The target is a TonB C-terminal domain-containing protein from Myxococcia.

Target sequence: MTPPVLVAGPPLEYTQQALDREVEGVMVVECMVAVDGTVHACRVLKSLPFMDRTVVENLEHRRYKPATLGGKSLDVQYTFTIRLKIPR

Starting antibody Fv, numbered sequentially along each chain: VH: EVQLVESGGGLVQPGGSLRLSCAASGFTYRRYTIHWVRQAPGKGLEWVAGISENVDETYYADSVKGRFTISADTSKNTAYLQMNSLRAEDTAVYYCARGPVTRSYYLDYWGQGTLVTVSS VL: DIQMTQSPSSLSASVGDRVTITCRASQFVSSKYLAWYQQKPGKAPKLLIYGASSLQSGVPSRFSGSGSGTDFTLTISSLQPEDFATYYCQQVWNYPATFGQGTKVEIK

Folding the sequences together gives this model.
Amino acid sequence: MTPPVLVAGPPLEYTQQALDREVEGVMVVECMVAVDGTVHACRVLKSLPFMDRTVVENLEHRRYKPATLGGKSLDVQYTFTIRLKIPR
Amino acid sequence: EVQLVESGGGLVQPGGSLRLSCAASGFTYRRYTIHWVRQAPGKGLEWVAGISENVDETYYADSVKGRFTISADTSKNTAYLQMNSLRAEDTAVYYCARGPVTRSYYLDYWGQGTLVTVSS
Amino acid sequence: DIQMTQSPSSLSASVGDRVTITCRASQFVSSKYLAWYQQKPGKAPKLLIYGASSLQSGVPSRFSGSGSGTDFTLTISSLQPEDFATYYCQQVWNYPATFGQGTKVEIK
């Protein structure tokens, strides 16, 4: 089974609130990646303050080459891991 | 005052490599994205690459993907563009520019540019 | 890729004229991700407008931006001598980021 591959999408950004509070860590979001390459039905499994809406919106605007099994495209539930940091 | 200073441009043969540097002063990279934009002689602007260390993402134009690598060293307040497998069409002035991590990738401050010439 | 096409490619105008430059995207672009730049010969570009309509700090109020979707406009309400330059629109809605081909504004 081949995983979905990102084709296009908007940049991921900090919210000003999250940046001002220096929010760091890992978010985990689970979404459906459909055979048409769209992302939908997102559910936040691990949250960070002030970031959930921005991250979900970013993911839902992405386009993917869909997952395949035996050369056939299929819908998959896919887990996105998002790292946020303030580099030194 | 905010400044970005590019360096490392020069003449190189096709297939060669160069590393460009973008030294920043008046701000630190920790809250900004850094981008490279090039302009071939007499032509318009072409975005090349961008880096946001805040969200662990790098982005590349299709024309350079696999050949160019953008990076940043926040301890030196400097960004880099490693350019491999250079081609004649890579000849351009290369600008570095910054953008805030909280807004779309618009570029509020630019360096003066460094010329890269790829010629036999 | 999203192609950005500017109109006109060049224009001649007099000081005091109202100048309108358009930028058309080959597909939808969210206004948040649309910017306008000014470039004078031998100089780096300078940000004028971000988010399609927001003025960058230090940019004169005679510059304005509007539009959404696929059609965006930069307007100079009363052209000044320092405004003779090349203007570029840019989208970053979908990578790769792309610029329009530029619009050169010259003195008549």
């Amino acid at each position: 089974m081949t995983p979905p591959v990102l084709v296009a999408g908007p940049p991921l950004e900090y919210t000003q609130q999250a940046l001002d509070r220096e929010v760091e860590g890992v978010m985990v979001v689970e979404c459906m990646v459909a055979v048409d390459g769209t992302v939908h039905a997102c559910r936040v499994l691990k949250s960070l303050p002030f970031m959930d809406r921005t991250v979900v919106e970013n993911l839902e605007h992405r386009r993917y080459k869909p997952a395949t099994l035996g050369g056939k495209s299929l819908d998959v539930q896919y887990t996105f891991t998002i790292r946020l940091k303030i580099p030194r | 005052e905010v400044q970005l200073v590019e360096s490392g441009g020069g003449l190189v043969q096709p297939g060669g490599s160069l590393r460009l540097s973008c030294a920043a002063s008046g701000f630190t990279y920790r809250r900004y994205t850094i981008h490279w934009v090039r302009q071939a002689p007499g032509k318009g602007l072409e975005w090349v690459a961008g880096i946001s260390e805040n969200v662990d993402e790098t982005y590349y134009a299709d024309s350079v993907k696999g050949r160019f690598t953008i990076s940043a060293d926040t301890s030196k307040n400097t960004a880099y563009l490693q350019m491999n497998s250079l081609r004649a069409e890579d000849t351009a002035v290369y600008y570095c520019a910054r953008g805030p991590v909280t807004r779309s990738y618009y570029l509020d401050y630019w360096g003066q540019g460094t010329l890269v010439t790829v010629s036999s | 890729d999203i192609q950005m096409t500017q109109s006109p490619s060049s224009l001649s105008a007099s000081v005091g004229d109202r100048v309108t430059i358009t930028c058309r995207a080959s597909q939808f672009v969210s206004s948040k991700y649309l910017a306008w730049y000014q470039q004078k010969p031998g100089k780096a570009p300078k940000l004028l407008i971000y988010g399609a309509s927001s003025l960058q700090s230090g940019v004169p109020s005679r510059f304005s931006g509007s539009g959404s979707g696929t059609d965006f406009t930069l307007t100079i309400s009363s052209l000044q001598p320092e405004d003779f330059a090349t203007y570029y629109c840019q989208q970053v809605w979908n990578y790769p980021a792309t610029f329009g081909q530029g619009t050169k504004v010259e003195i008549k």

All structures and effects on binding described here are a model's predictions, and none was measured.

## Design 1: heavy-chain 31 and 101

Were the binder to take on heavy-chain Arg31→Gly + Val101→Ile, the predicted result would be a large loss of binding. Arg31 had formed a salt bridge with target Glu22 and rested against Leu19. Val101 had made a backbone-to-backbone hydrogen bond with target Tyr14 while touching both Tyr14 and Leu19. The variant could not be placed reliably, and either replacement may have been responsible. The starting Fv remained the reference, the best design so far and the basis for the next.

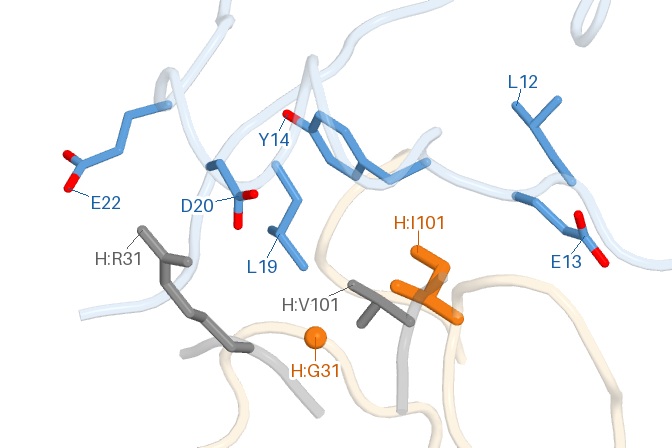
Heavy-chain Arg31→Gly + Val101→Ile near target Tyr14, Leu19 and Glu22, with old side chains gray, new ones orange and target residues blue. The close-ups each come from a single predicted structure, whose polar contacts are dashed; the discussion ignores those that don't recur across predictions.

## Design 2: heavy-chain 101, light-chain 33

For heavy-chain Val101→Arg + light-chain Tyr33→Trp, the computation gave much weaker binding, so neither was kept. Tyr33 had lain against target Pro10 and Pro11. No dependable binding arrangement emerged, but a long, charged arginine seemed a poor match for the nonpolar surface that valine had covered.

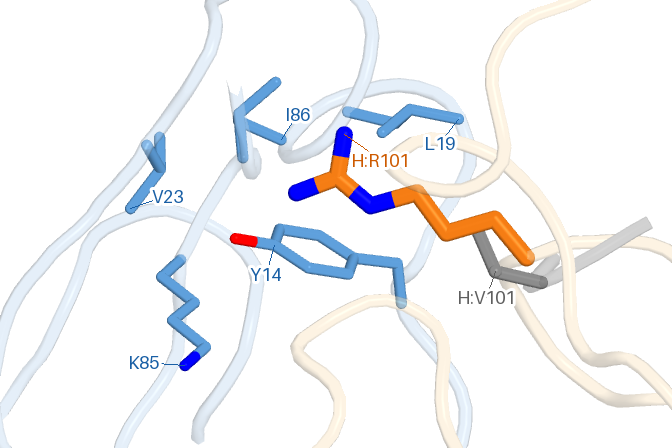
Heavy-chain Val101→Arg, laid onto the earlier design's pose, near target Tyr14, Leu19 and Val23.

## Design 3: heavy-chain 101, light-chain 32

The heavy-chain Val101→Arg + light-chain Lys32→Asn variant was one to drop, predicted to bind far worse. Asparagine removed the charge behind Lys32's salt bridge with target Glu13, and again the complex was uncertain. Arg101 was the common suspect in this design and the previous one, although neither isolated it.

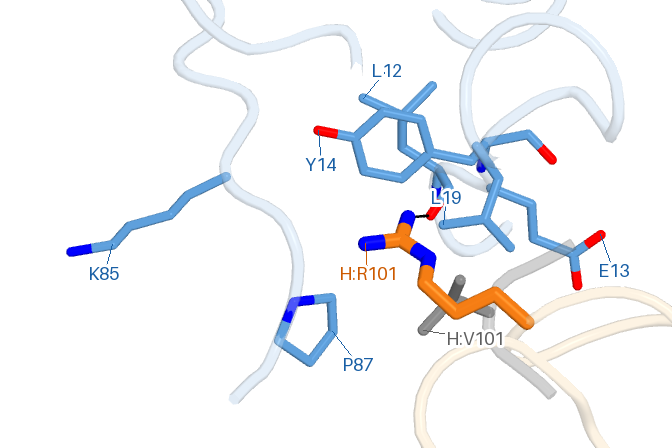
Heavy-chain Val101→Arg near target Leu12, Tyr14 and Leu19.

## Design 4: heavy-chain 30

Modelling heavy-chain Arg30→Tyr placed it far below the reference, and it was discarded. Arg30 had lain along target Ile86 and Pro87 and hydrogen-bonded to the Pro87 backbone. This replacement alone left no trustworthy pose. Presumably a rigid, neutral ring could not supply arginine's flexible reach or positive charge.

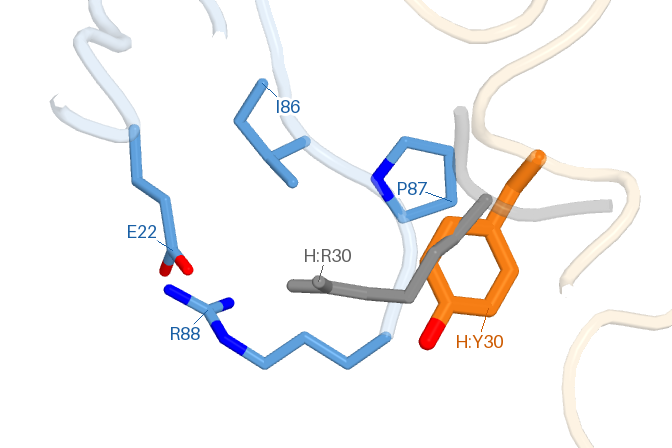
Heavy-chain Arg30→Tyr near target Glu22, Ile86 and Pro87.

## Design 5: heavy-chain 102 and 104

Under heavy-chain Thr102→Tyr + Ser104→Tyr, the interface was expected to become much weaker, and the reference stood. Thr102 had nestled among target Tyr14, Gln16 and Leu19, while the backbone of Ser104 had hydrogen-bonded to target Glu13. Two large rings may have overcrowded CDR-H3, but there was no reliable structure to confirm that.

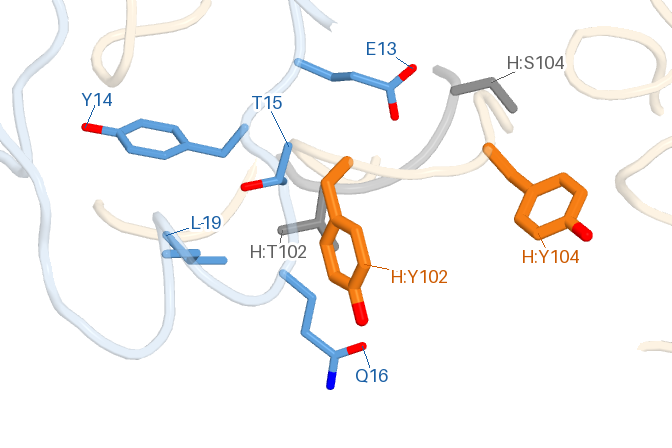
Heavy-chain Thr102→Tyr + Ser104→Tyr near target Glu13, Tyr14, Gln16 and Leu19.

## Design 6: light-chain 33

Applied to this binder, light-chain Tyr33→His was predicted to be roughly neutral, and it was not adopted. Histidine gave up tyrosine's packing against target Pro10 and Pro11, while heavy-chain Tyr105 gained contact with target Glu13. Either these changes offset each other or the original packing contributed little.

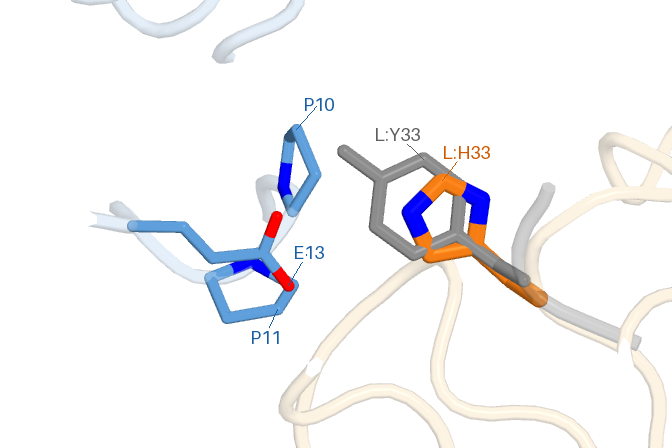
Light-chain Tyr33→His near target Pro10, Pro11 and Glu13.

## Design 7: heavy-chain 54 and 104

With heavy-chain Asn54→Gln + Ser104→His, the predicted result was an improvement in binding, and this became the reference. His104 retained the backbone hydrogen bond to target Glu13 and added side-chain hydrogen bonding and packing there, as suits a polar ring beside a carboxylate.

Gln54 kept the contact with target Tyr14 and the backbone pairing with Lys85, but lost asparagine's additional bond to that backbone. Light-chain Asn94 also lost contact with target Ala8. The gains pointed toward histidine, though the two replacements were not separated.

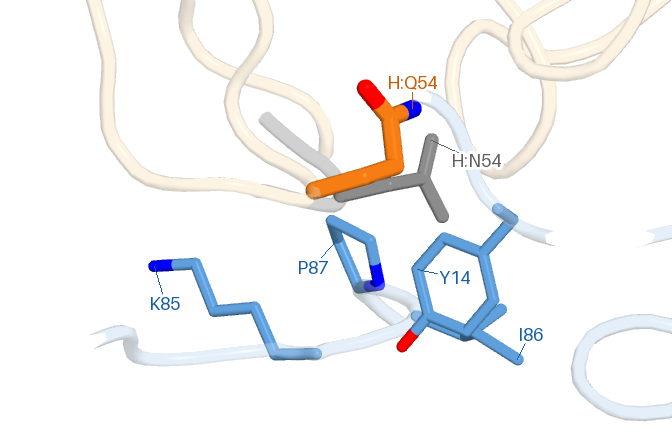
Heavy-chain Asn54→Gln near target Tyr14, Lys85 and Pro87.

## Design 8: heavy-chain 99, light-chain 92

For heavy-chain Gly99→Ala + light-chain Val92→Thr, the computation gave tighter binding, and both were carried forward. Before and after, position 99 had no lasting target contact and position 92 only grazed target Pro11. Elsewhere, heavy-chain Arg31 gained a salt bridge with target Asp20, and heavy-chain Arg30 lost its bond to the target Pro87 backbone. The contacts did not clearly explain the gain; alanine may have steadied CDR-H3 by restricting its backbone.

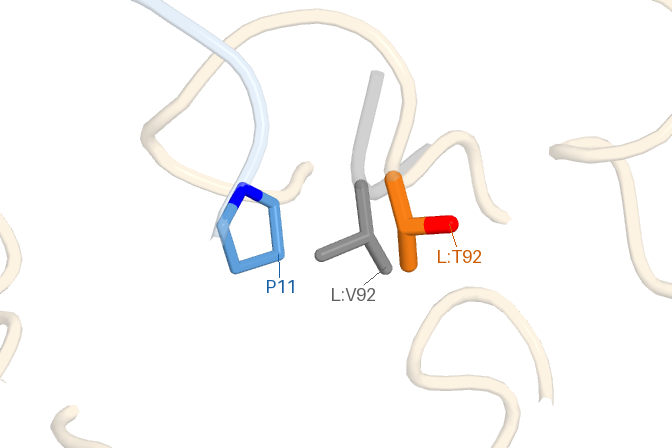
Light-chain Val92→Thr near target Pro11.

## Design 9: CDR-H2, CDR-L1 and CDR-L3

The variant with heavy-chain Gln54→Ile + Tyr59→Gly and light-chain Tyr33→His + Tyr95→Phe was predicted to bind worse and was dropped. Ile54 kept glutamine's contacts and added target Pro87, and His33 hydrogen-bonded to target Glu13. However, Gly59 lost tyrosine's packing against target Pro11, and Phe95 still touched that proline but lost a backbone pairing with target Gly9.

Heavy-chain Glu57 also traded its salt bridge with target Arg62 for a bond to the Leu12 backbone, and heavy-chain Val101 stopped packing against target Tyr14. No single replacement could be blamed.

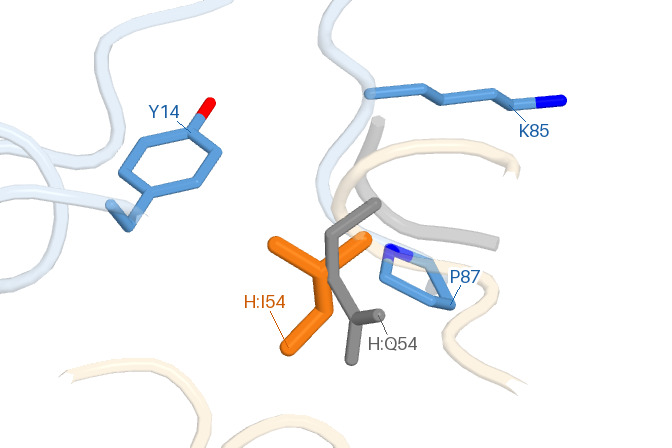
Heavy-chain Gln54→Ile near target Tyr14, Lys85 and Pro87.

## Design 10: heavy-chain 104 and 105

Modelling heavy-chain His104→Arg + Tyr105→Ala placed it far below the reference, which stayed unchanged. Arg104 remained against target Glu13 and formed a salt bridge with it. Ala105 lost tyrosine's contact with target Pro11, and heavy-chain Thr102 lost a hydrogen bond to target Gln16. Aromatic rings stack well on proline, so the missing ring was the likelier cause.

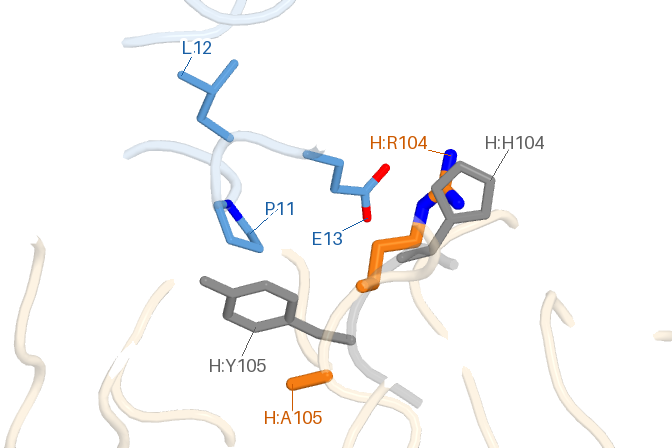
Heavy-chain His104→Arg + Tyr105→Ala near target Pro11, Leu12 and Glu13.

## Design 11: heavy-chain 102, light-chain 33

Under heavy-chain Thr102→Ser + light-chain Tyr33→Ser, the modelled interface became much weaker, and both were discarded. Ser102 preserved the hydrogen bond and packing with target Gln16 but lost Tyr14 and Leu19. Ser33 made no consistent contact, where tyrosine had only brushed target Glu13. This suggested that threonine's methyl group mattered, although removing the ring at light-chain 33 could also have contributed.

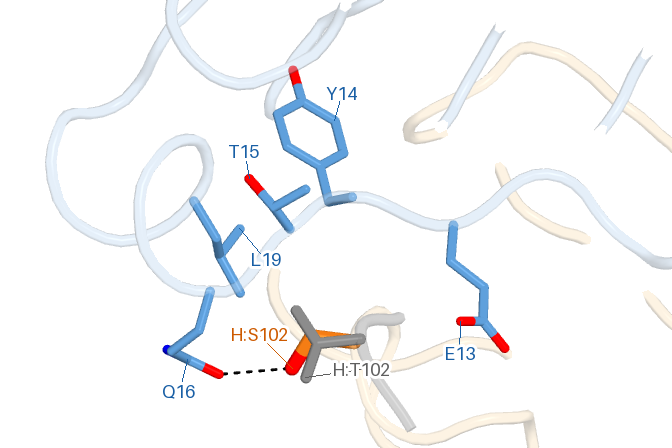
Heavy-chain Thr102→Ser near target Tyr14, Gln16 and Leu19.

## Design 12: heavy-chain 52

Applied to the reference, heavy-chain Ser52→Ile was predicted to benefit binding, and it was carried forward. Serine had made no persistent contact, whereas isoleucine reached target Pro11, plausibly covering more of its nonpolar ring.

Other heavy-chain residues adjusted too. Gln54 gained packing with target Pro87 and Tyr105 with target Leu12, Arg30 exchanged packing against target Pro87 for a bond to its backbone, and Glu57 lost its salt bridge with target Arg62. The gain belonged to this one replacement, though part may have been indirect.

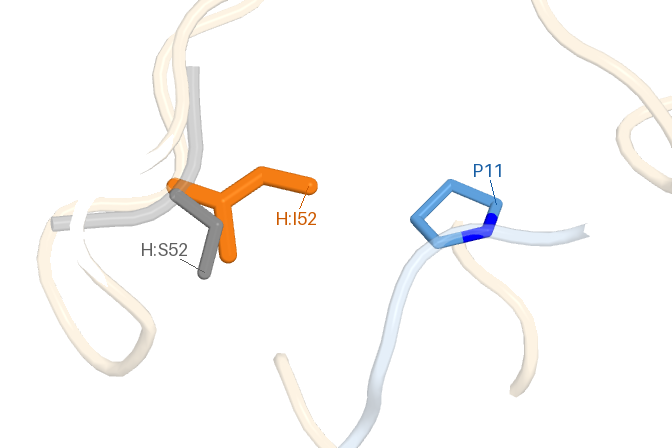
Heavy-chain Ser52→Ile near target Pro11.

## Design 13: heavy-chain 57 and 103

Were the binder to take on heavy-chain Glu57→Asp + Arg103→Phe, the expected result would be little change in binding. Glu57 had only skimmed target Leu12 and Arg62, and the shorter aspartate made no regular contact. Position 103 grazed target Glu13 with either side chain. Neither side chain appeared to contribute much, and the reference was retained.

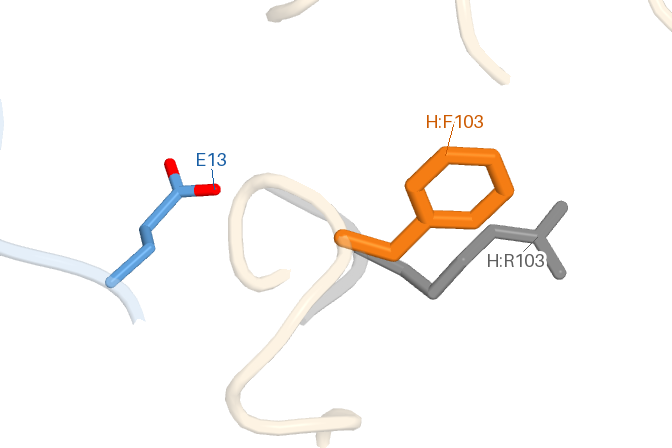
Heavy-chain Arg103→Phe near target Glu13.

## Design 14: heavy-chain 105

For heavy-chain Tyr105→Arg, the computation gave much weaker binding, so tyrosine stayed. It had lain across target Pro11, Leu12 and Glu13 and hydrogen-bonded to the Leu12 backbone. Arginine still touched Pro11 and Glu13 and added a salt bridge to the latter, but lost the Leu12 interactions. Heavy-chain Gln54 also came off target Pro87. Charge pairing apparently could not make up for tyrosine's shape and hydrogen bonding.

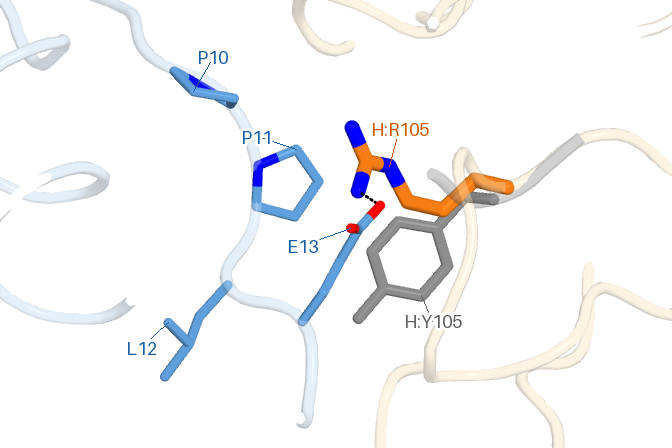
Heavy-chain Tyr105→Arg near target Pro11, Leu12 and Glu13.

## Design 15: heavy-chain 30, 55, 59 and 102

The heavy-chain Arg30→His + Val55→Ala + Tyr59→Thr + Thr102→Asp variant was predicted to bind far worse and was dropped. In the reference, Arg30 had a salt bridge with target Glu22, Val55 touched target Leu12, Tyr59 touched target Pro11, and Thr102 sat against target Tyr14, Gln16 and Leu19. The variant had no credible placement. Shrinking several contacting side chains while putting a charge beside nonpolar ones was probably too disruptive.

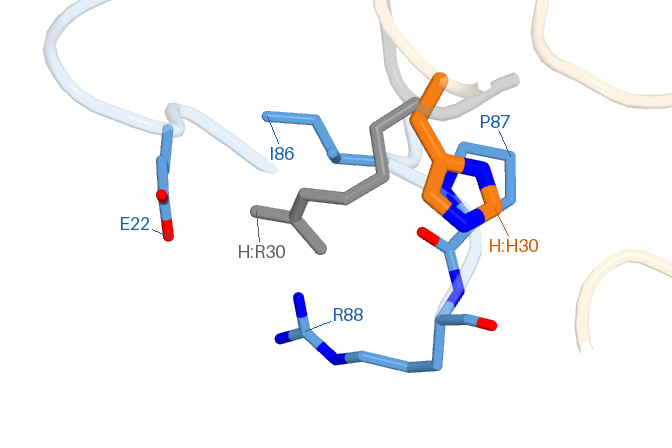
Heavy-chain Arg30→His, laid onto the earlier design's pose, near target Glu22, Ile86 and Pro87.

## Design 16: heavy-chain 101

Modelling heavy-chain Val101→Gly placed it far below the reference, so valine stayed. Glycine lost the packing against target Tyr14 and Leu19 and even the backbone pairing with Tyr14. Heavy-chain His104 lost its hydrogen bonds to target Glu13 and engaged Pro11 and Leu12, while heavy-chain Tyr105 came off target Pro11. A regained salt bridge between light-chain Lys32 and target Glu13 did not compensate. Valine probably both covered nonpolar surface and held the loop in shape.

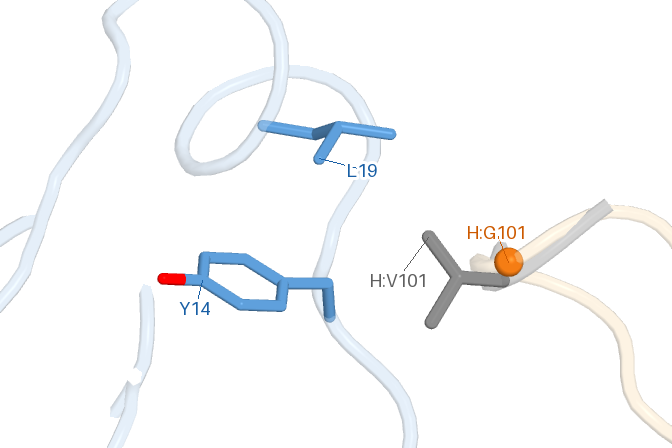
Heavy-chain Val101→Gly near target Tyr14 and Leu19.

## Design 17: CDR-H1, CDR-H3 and CDR-L1

Under heavy-chain Arg31→Asn + Ile34→Met + Pro100→Asp and light-chain Tyr33→Trp, the interface was predicted to become stronger, and this became the reference. Trp33 replaced tyrosine's hydrogen bond to target Glu13 with packing across Pro10, Pro11 and Glu13. Asn31 still touched target Leu19 but gave up the salt bridge with Asp20. Positions 34 and 100 had no sustained contact before or after.

Elsewhere in the heavy chain, the Arg103 backbone gained a hydrogen bond to target Glu13, Ile52 and Tyr59 came off target Pro11, and Arg30 lost its bond to target Pro87. The broad indole against the prolines was a plausible contributor, but it was not isolated. Its presence here did strengthen the case against Arg101 in design 2.

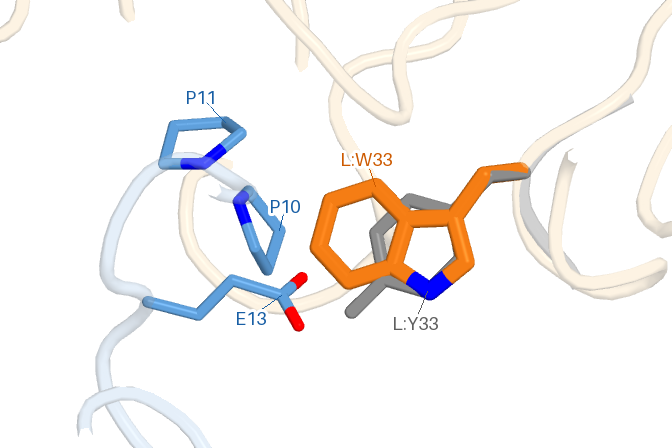
Light-chain Tyr33→Trp near target Pro10, Pro11 and Glu13.

## What the predictions favored

Design 17 was the best overall, with a confidently modelled interface and far better predicted binding than the start. It carried heavy-chain Arg31→Asn + Ile34→Met + Ser52→Ile + Asn54→Gln + Gly99→Ala + Pro100→Asp + Ser104→His and light-chain Tyr33→Trp + Val92→Thr.

Final sequence: VH: EVQLVESGGGLVQPGGSLRLSCAASGFTYRNYTMHWVRQAPGKGLEWVAGIIEQVDETYYADSVKGRFTISADTSKNTAYLQMNSLRAEDTAVYYCARADVTRHYYLDYWGQGTLVTVSS VL: DIQMTQSPSSLSASVGDRVTITCRASQFVSSKWLAWYQQKPGKAPKLLIYGASSLQSGVPSRFSGSGSGTDFTLTISSLQPEDFATYYCQQTWNYPATFGQGTKVEIK

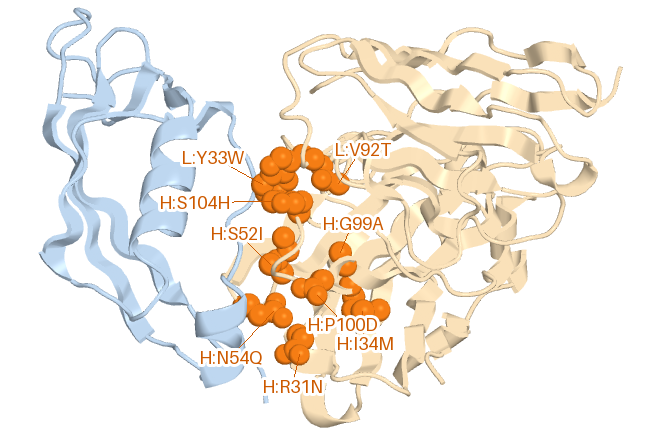
The whole final complex, with the target pale blue, the binder pale orange and side chains that differ from the start as orange spheres.

The predictions favored a CDR-H3 fitted closely to the target from Pro11 to Leu19. In the heavy chain, that meant a compact, branched valine at 101 pairing with the target Tyr14 backbone, threonine at 102 for packing and a hydrogen bond to target Gln16, histidine at 104 beside target Glu13, and tyrosine at 105 across target Pro11 to Glu13.

On one flank, they favored aromatic rings around target Pro10 and Pro11, supplied by light-chain Trp33, Trp93 and Tyr95. Nonpolar isoleucine at heavy-chain 52 also helped, although its direct contact did not persist. On the other flank, the favored arrangement had heavy-chain Arg30 reaching target Glu22 and Ile86, with the backbone of heavy-chain 54 paired to target Lys85.

The clearest replacements to avoid were heavy-chain Arg30→Tyr, Val101→Gly and Tyr105→Arg. Arginine or isoleucine at heavy-chain 101 and tyrosine, serine or aspartate at 102 also fared poorly, though only tested in combinations. Salt bridges to target Asp20 and Arg62 disappeared in improved designs, and new ones to Glu13 rescued nothing, so the predictions favored preserving close packing and the CDR-H3 backbone hydrogen bonds over adding charge pairs.